An isoleucine on a helix of the target, an adhesin biosynthesis transcription regulatory protein, lay at the centre of the site, where all three VH binding loops of the starting antibody Fv met. Every structure and binding outcome described here was computed by a prediction model rather than measured.

Target sequence: MNYLVQGNESAARLELLLKLTKIESEDIKAALHDHLVRGFKASHAAHINNVQQQNFVRAYKKLNSIAQIVEQIKELDWAHFKKQI

Starting Fv: VH: QVQLVESGGGVVRPGRSLRLSCAASGFTFSDYEMNWVRQAPGKGLEWVAYITYNSWNKYYRDSVKGRFTISRDDSKNTLYLQMNSLRTEDTAVYYCARLNIYEDDDGLLVIKMDVWGLGTTVTVSS VL: DIVMTQSPLSLSVTPGEPASISCRSSQSLVFGDSQNLLDWYLQKPGHSPQLLIYLASNRYSGVPDRFSGSGSGTEYTLKISRVEAEDVGVYYCMQTLQYPITFGQGTKLEIK

Predicted complex (target, then binder):
Amino acid sequence: MNYLVQGNESAARLELLLKLTKIESEDIKAALHDHLVRGFKASHAAHINNVQQQNFVRAYKKLNSIAQIVEQIKELDWAHFKKQI
Amino acid sequence: QVQLVESGGGVVRPGRSLRLSCAASGFTFSDYEMNWVRQAPGKGLEWVAYITYNSWNKYYRDSVKGRFTISRDDSKNTLYLQMNSLRTEDTAVYYCARLNIYEDDDGLLVIKMDVWGLGTTVTVSS
Amino acid sequence: DIVMTQSPLSLSVTPGEPASISCRSSQSLVFGDSQNLLDWYLQKPGHSPQLLIYLASNRYSGVPDRFSGSGSGTEYTLKISRVEAEDVGVYYCMQTLQYPITFGQGTKLEIK
């Protein structure tokens, strides 16, 4: 399931998600930004930043799994909030 | 009209520095990746350096790494090449070139170096 | 680095006759399923390079239809169906699949 959609992320949210990963490559980070924030297609974003497609896909999948966990935490926080009404 | 114009070439001794400029007009400069390509007298084309649209990434041929720096100033629509520790083998005509990358209507990636400048000559001689 | 090898390095052609230039790469230039990241340039005497063909077979805007490109994988061909005097210059193939970007050695075309 895709929790991170092309062009749908803010730079600030992407920066926080990246802090939860071990991704250190500046080329991969730039490609993720160009894909998820600027809205370039994955192949375009990877190409301009000199990233092999398989490395980009691996990095995206890792970041997407972190985003999934964040959504699960948010759902639990929302359930707690509703009990306080 | 889409145009690139280089300047800053000259004759210098080895070990000296030069800064090349490339003035862009007729297109939104900040949308494009840019390249420097050179051509030694009587020789073929040789790629030198590349910069992404937002300057986040820069790539160089091995023979110029650590000596040359590519940069851009989008407020002035200008690409730069700072050339330090020049060698006789750096003697060439230097071109700036626009890399045009986009998705066509079928979603396929199109990549072309479609606009080239007129060139500026750098001569390094002892 | 991807090595680009052109053949021949020099052509002398009678006006109105066809010309053919080949380019071989040291590895496949195919991106994704079918895109050949191979471009052709012409550098006329005293001028900067100009784009002729991109993605192996697409003519750039304003390029006469006597120019055609073909090939895939590691072997590519530029053809000129009927050479004209304005076609003189040096032809280069170039790959954009990976950095460093690399060119062929050039093929000089002259009129007999």

Numbering is sequential along each chain. Antibody residues are marked VH or VL, and unmarked residues belong to the target. Each design was made from the best so far, called the parent sequence.

What VH N57Q with VL L97K did, basically, was leave predicted binding about as it was. The longer glutamine in CDR-H2 traded a hydrogen bond to N49 for one to D27 and also reached E26 and A30, apparently an even exchange. VL 97 only grazed H47 either way. Neither replacement was kept.

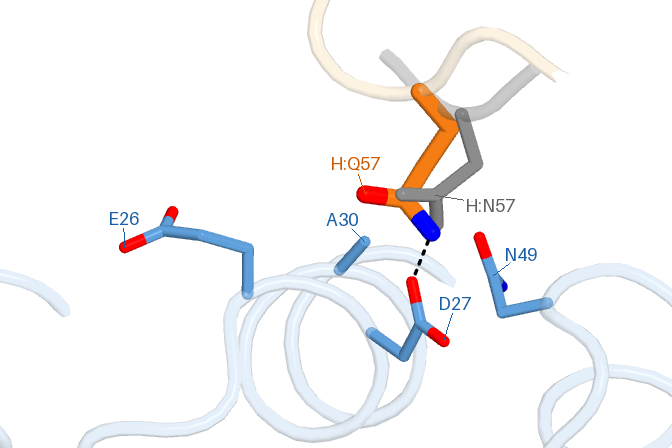
VH N57Q near E26, D27, A30 and N49, with the old side chain gray, the new one orange and target residues blue. In every panel, a dashed line is a polar contact in that particular model; a bond that most other predictions lack is treated as absent in the text.

VH L109H with VL Y99Q came next. Verdict: a predicted loss. The CDR-H3 leucine had rested against H44 and the CDR-L3 tyrosine against N50. More polar side chains may have weakened that packing, but the variant could not be placed reliably on the target.

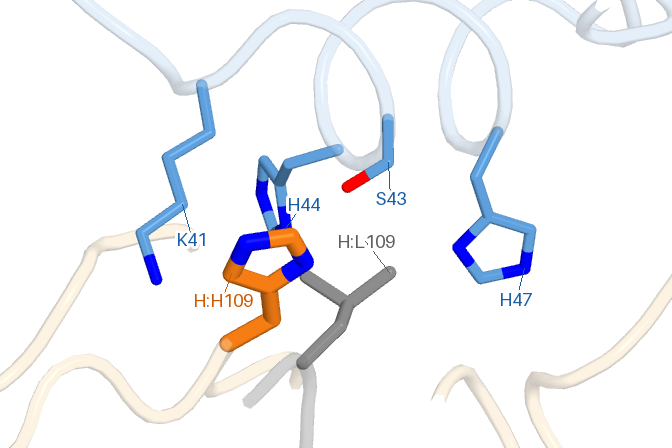
VH L109H beside K41, S43, H44 and H47.

The VL F31Y and VL L37F variant was expected to bind more strongly than the parent sequence. In CDR-L1, the old phenylalanine had leaned on S43, whereas the tyrosine lay against H44 and H47, plausible partners for an aromatic ring. VL 37 still only brushed H47. Elsewhere, VH W56 gained contact with L18 and VH Y59 left N50. The two replacements were not tested separately, and both entered the parent sequence.

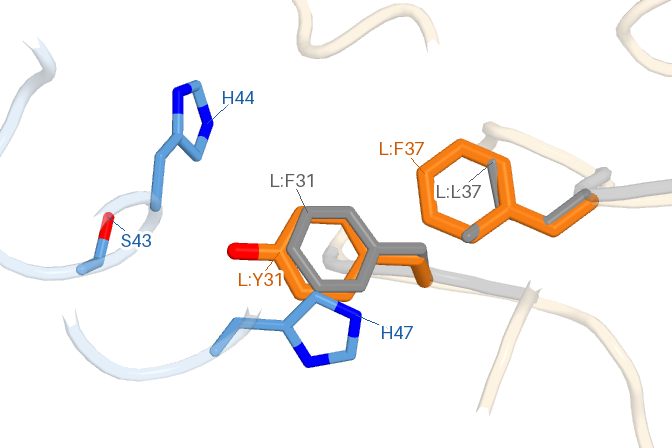
VL F31Y and VL L37F near S43, H44 and H47, with the old binder laid onto the new pose.

With VH D31Q and VH Y102L, the Fv was modelled as associating less readily than the parent sequence. The backbone of VH D31 had hydrogen-bonded to R38, and VH Y102 had skimmed F40, but neither new residue held a steady contact. The pose shifted, and although new contacts formed with I48 and D34, they may not have made up for losing the salt bridge from VH E33 to R38 and some VH W56 packing.

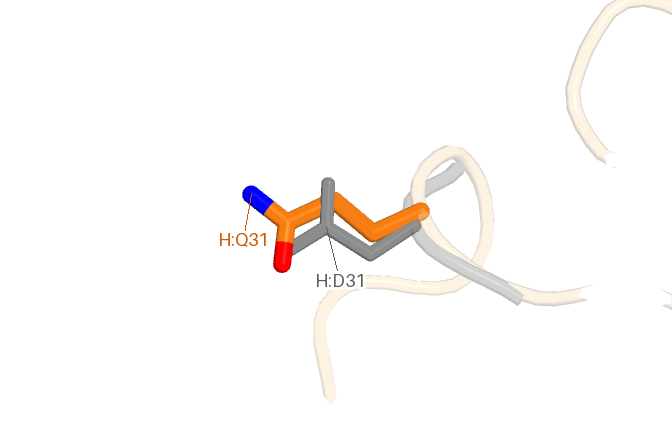
VH D31Q, with the old binder laid onto the new pose and no target residue close enough to draw.

VH Y59P with VH I101V, compared with the parent sequence, was predicted to reduce affinity. Valine preserved the packing against F40 and I48, whereas proline lost the tyrosine's hydrogen bonds to D27 and the N49 backbone. VH N57 also lost its bond to D27. Proline, which cannot donate a hydrogen bond, seemed the likelier cause.

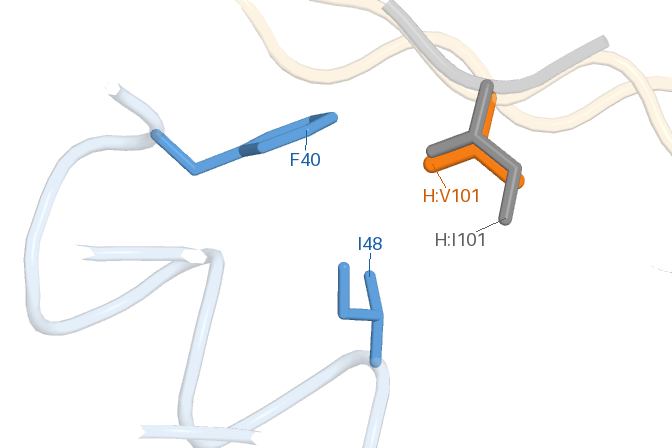
VH I101V beside F40 and I48.

The net effect of VH Y59K with VL Y31T was to leave predicted binding roughly unchanged. Lysine replaced the hydrogen bonds of VH Y59 with a salt bridge to D27, a natural pairing for an acid. Threonine gave up most of the contact with H44 and H47, perhaps offset by VL D33 bonding to H44 and by VH L109 and VL F37 settling against H47. The parent sequence stayed.

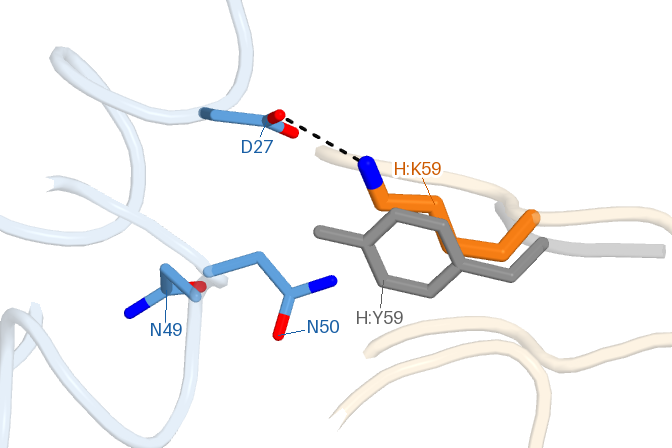
VH Y59K near D27, N49 and N50.

For VH N57D with VH E103S, the verdict was a large predicted loss. The asparagine had hydrogen-bonded to D27, which an aspartate would probably repel. The CDR-H3 glutamate had lain against F40 and H44, bonding to H44 and the K41 backbone, and serine may have been too short to do so. No dependable pose emerged to support either explanation.

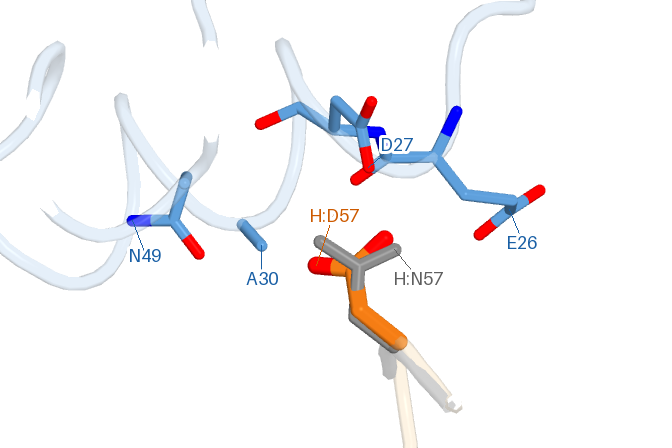
VH N57D near E26, D27, A30 and N49, with the variant laid onto the earlier design's pose.

The VH E103I and VH I111F design was expected to bind far more weakly than the parent sequence, and its placement was uncertain. An isoleucine side chain could not supply the glutamate's hydrogen bonds to K41 and H44. VH I111 had only just reached I48, and a bulkier phenylalanine might have crowded the loop.

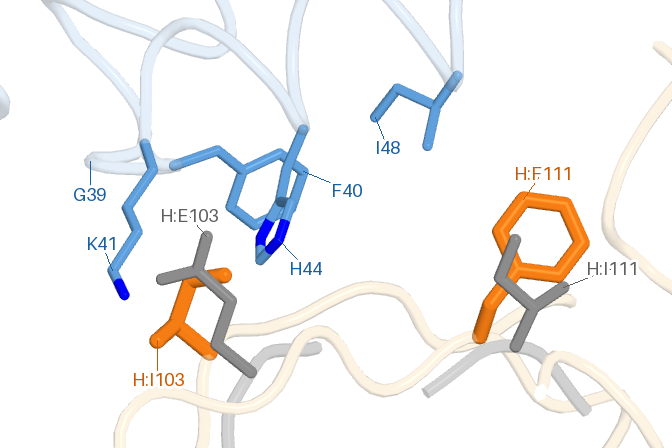
VH E103I and VH I111F with G39, F40, K41, H44 and I48.

Carrying VH E103L and VH L109T, the Fv associated far less readily than the parent sequence in the prediction, again without a trustworthy pose. VH 103 lost its polar group once more, while threonine offered less nonpolar surface than the leucine that had covered H44 and I48. Either replacement could have been responsible.

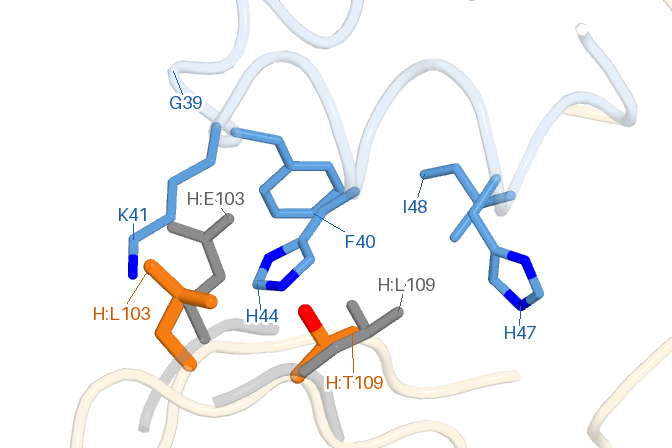
VH E103L and VH L109T near F40, K41, H44, H47 and I48, with the variant laid onto the earlier design's pose.

Relative to the parent sequence, VH Y53D with VH Y59W was predicted to reduce affinity sharply. VH Y53 had hydrogen-bonded to H33 and rested against H33 and R38, a surface that a small aspartate would struggle to cover. Tryptophan lacked the hydroxyl of VH Y59, which had bonded to D27 and the N49 backbone. With no reliable pose, both explanations remained tentative.

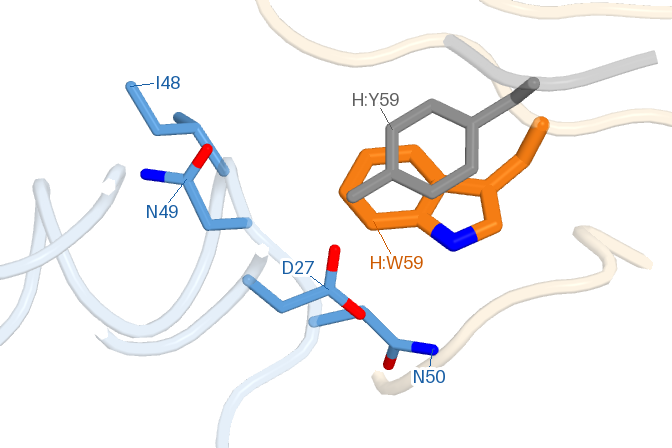
VH Y59W beside D27, I48, N49 and N50.

What VH N57F with VH Y59H did was reduce predicted binding. Phenylalanine still touched D27 but could not hydrogen-bond to it, and histidine merely brushed N50 where the tyrosine had bonded to D27 and N49. Depriving the acidic D27 of both partners probably accounted for the loss.

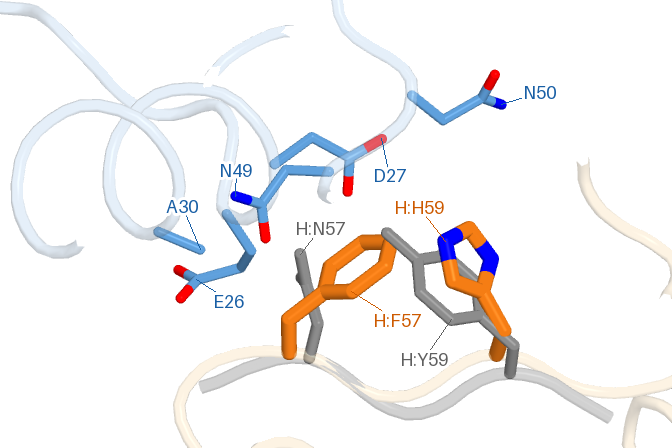
VH N57F and VH Y59H with E26, D27, A30, N49 and N50.

VH T52R with VH E103D came next. Verdict: a large predicted gain. The CDR-H2 threonine had scarcely reached N49. Arginine stretched along A30 and H33, hydrogen-bonded to the A30 backbone and H33, and formed a salt bridge with D34, which apparently outweighed the nearby positive charge of R38. Aspartate kept the glutamate's contacts with F40, K41 and H44. Elsewhere, VH W56 reached E15, VH N57 bonded to N49 and VH L109 met F40, while VH D31 lost its bond to R38. Both replacements entered the parent sequence.

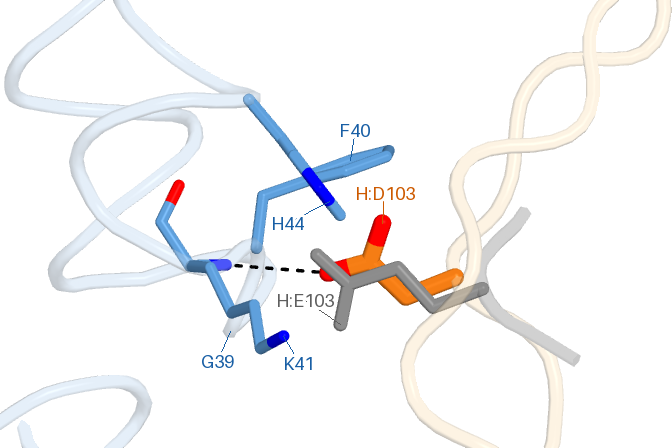
VH E103D beside G39, F40, K41 and H44.

The VH Y59S and VH G107S variant was expected to bind far more weakly than this new parent sequence. Serine at VH 59, presumably too short, lost the bonds to D27 and N49. Serine at VH 107 lost the glycine's backbone hydrogen bond to K41 and only grazed H44. VH R52 also stopped packing against H33.

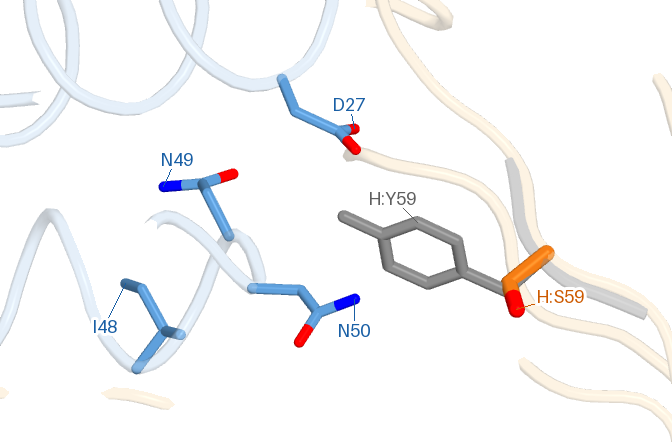
VH Y59S near D27, I48, N49 and N50.

With VH G107H and VL Y99N, the Fv was modelled as associating about as readily as the parent sequence, which was retained. VL 99 made only glancing contact before and after. The bond from VH 107 to K41 vanished again, this time at no evident cost, suggesting that VH Y59S had been the main problem in the previous design.

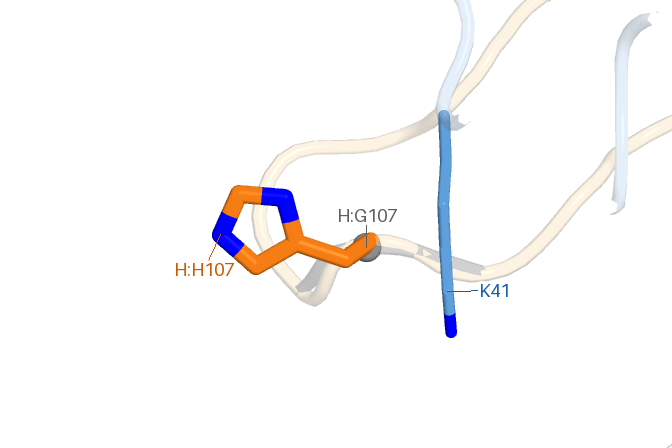
VH G107H beside K41.

VH D103E with VH G107D, compared with the parent sequence, was predicted to roughly preserve affinity. Glutamate made the same contacts as aspartate at VH 103, and VH 107 again exchanged its K41 bond for a light touch on H44. Neither replacement was kept. Since the two acids seemed interchangeable, VH T52R was the probable source of the earlier large gain, although it was never tested alone.

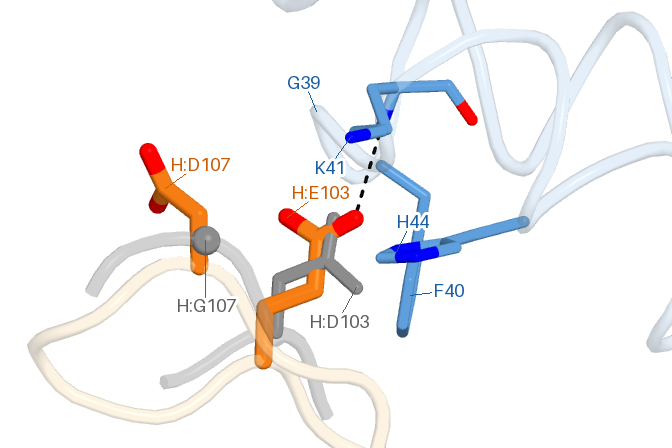
VH D103E and VH G107D with G39, F40, K41 and H44.

The best design overall carried VH T52R, VH E103D, VL F31Y and VL L37F. It was predicted to bind far better than the starting Fv, with a confidently modelled interface.

Final Fv: VH: QVQLVESGGGVVRPGRSLRLSCAASGFTFSDYEMNWVRQAPGKGLEWVAYIRYNSWNKYYRDSVKGRFTISRDDSKNTLYLQMNSLRTEDTAVYYCARLNIYDDDDGLLVIKMDVWGLGTTVTVSS VL: DIVMTQSPLSLSVTPGEPASISCRSSQSLVYGDSQNFLDWYLQKPGHSPQLLIYLASNRYSGVPDRFSGSGSGTEYTLKISRVEAEDVGVYYCMQTLQYPITFGQGTKLEIK

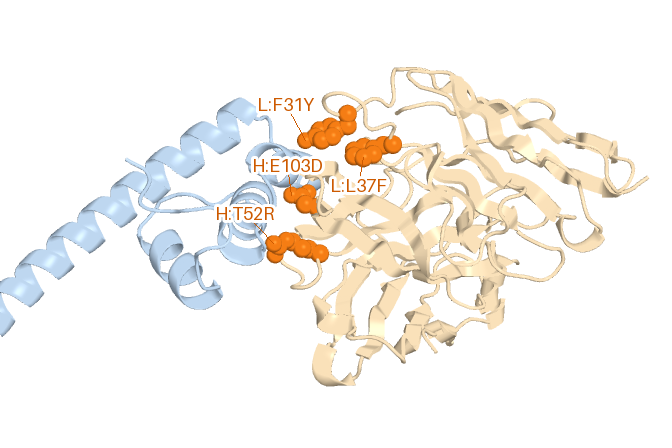
The whole final complex, with the target pale blue, the binder pale orange and side chains that differ from the start as orange spheres.

Against this target, the predictions favored a CDR-H2 rich in hydrogen-bond donors: arginine at VH 52 to reach D34, tyrosine at VH 53 against H33 and R38, an amide at VH 57, and tyrosine or possibly lysine at VH 59 for D27. In CDR-H3 they favored an acid of either length at VH 103 for H44 and the K41 backbone, with aliphatic side chains at VH 101 and VH 109 over F40 and I48. Tyrosine at VL 31 suited H44 and H47, though it did not appear essential. VH W56 and the salt bridge from VH E33 to R38 also carried the modelled interface, but neither position was varied.

Because replacements came in pairs, the cautions are inferences. The predictions disfavored designs that removed the acid at VH 103, put a polar residue at VH 109, stripped D27 of its partners or placed another acid beside it.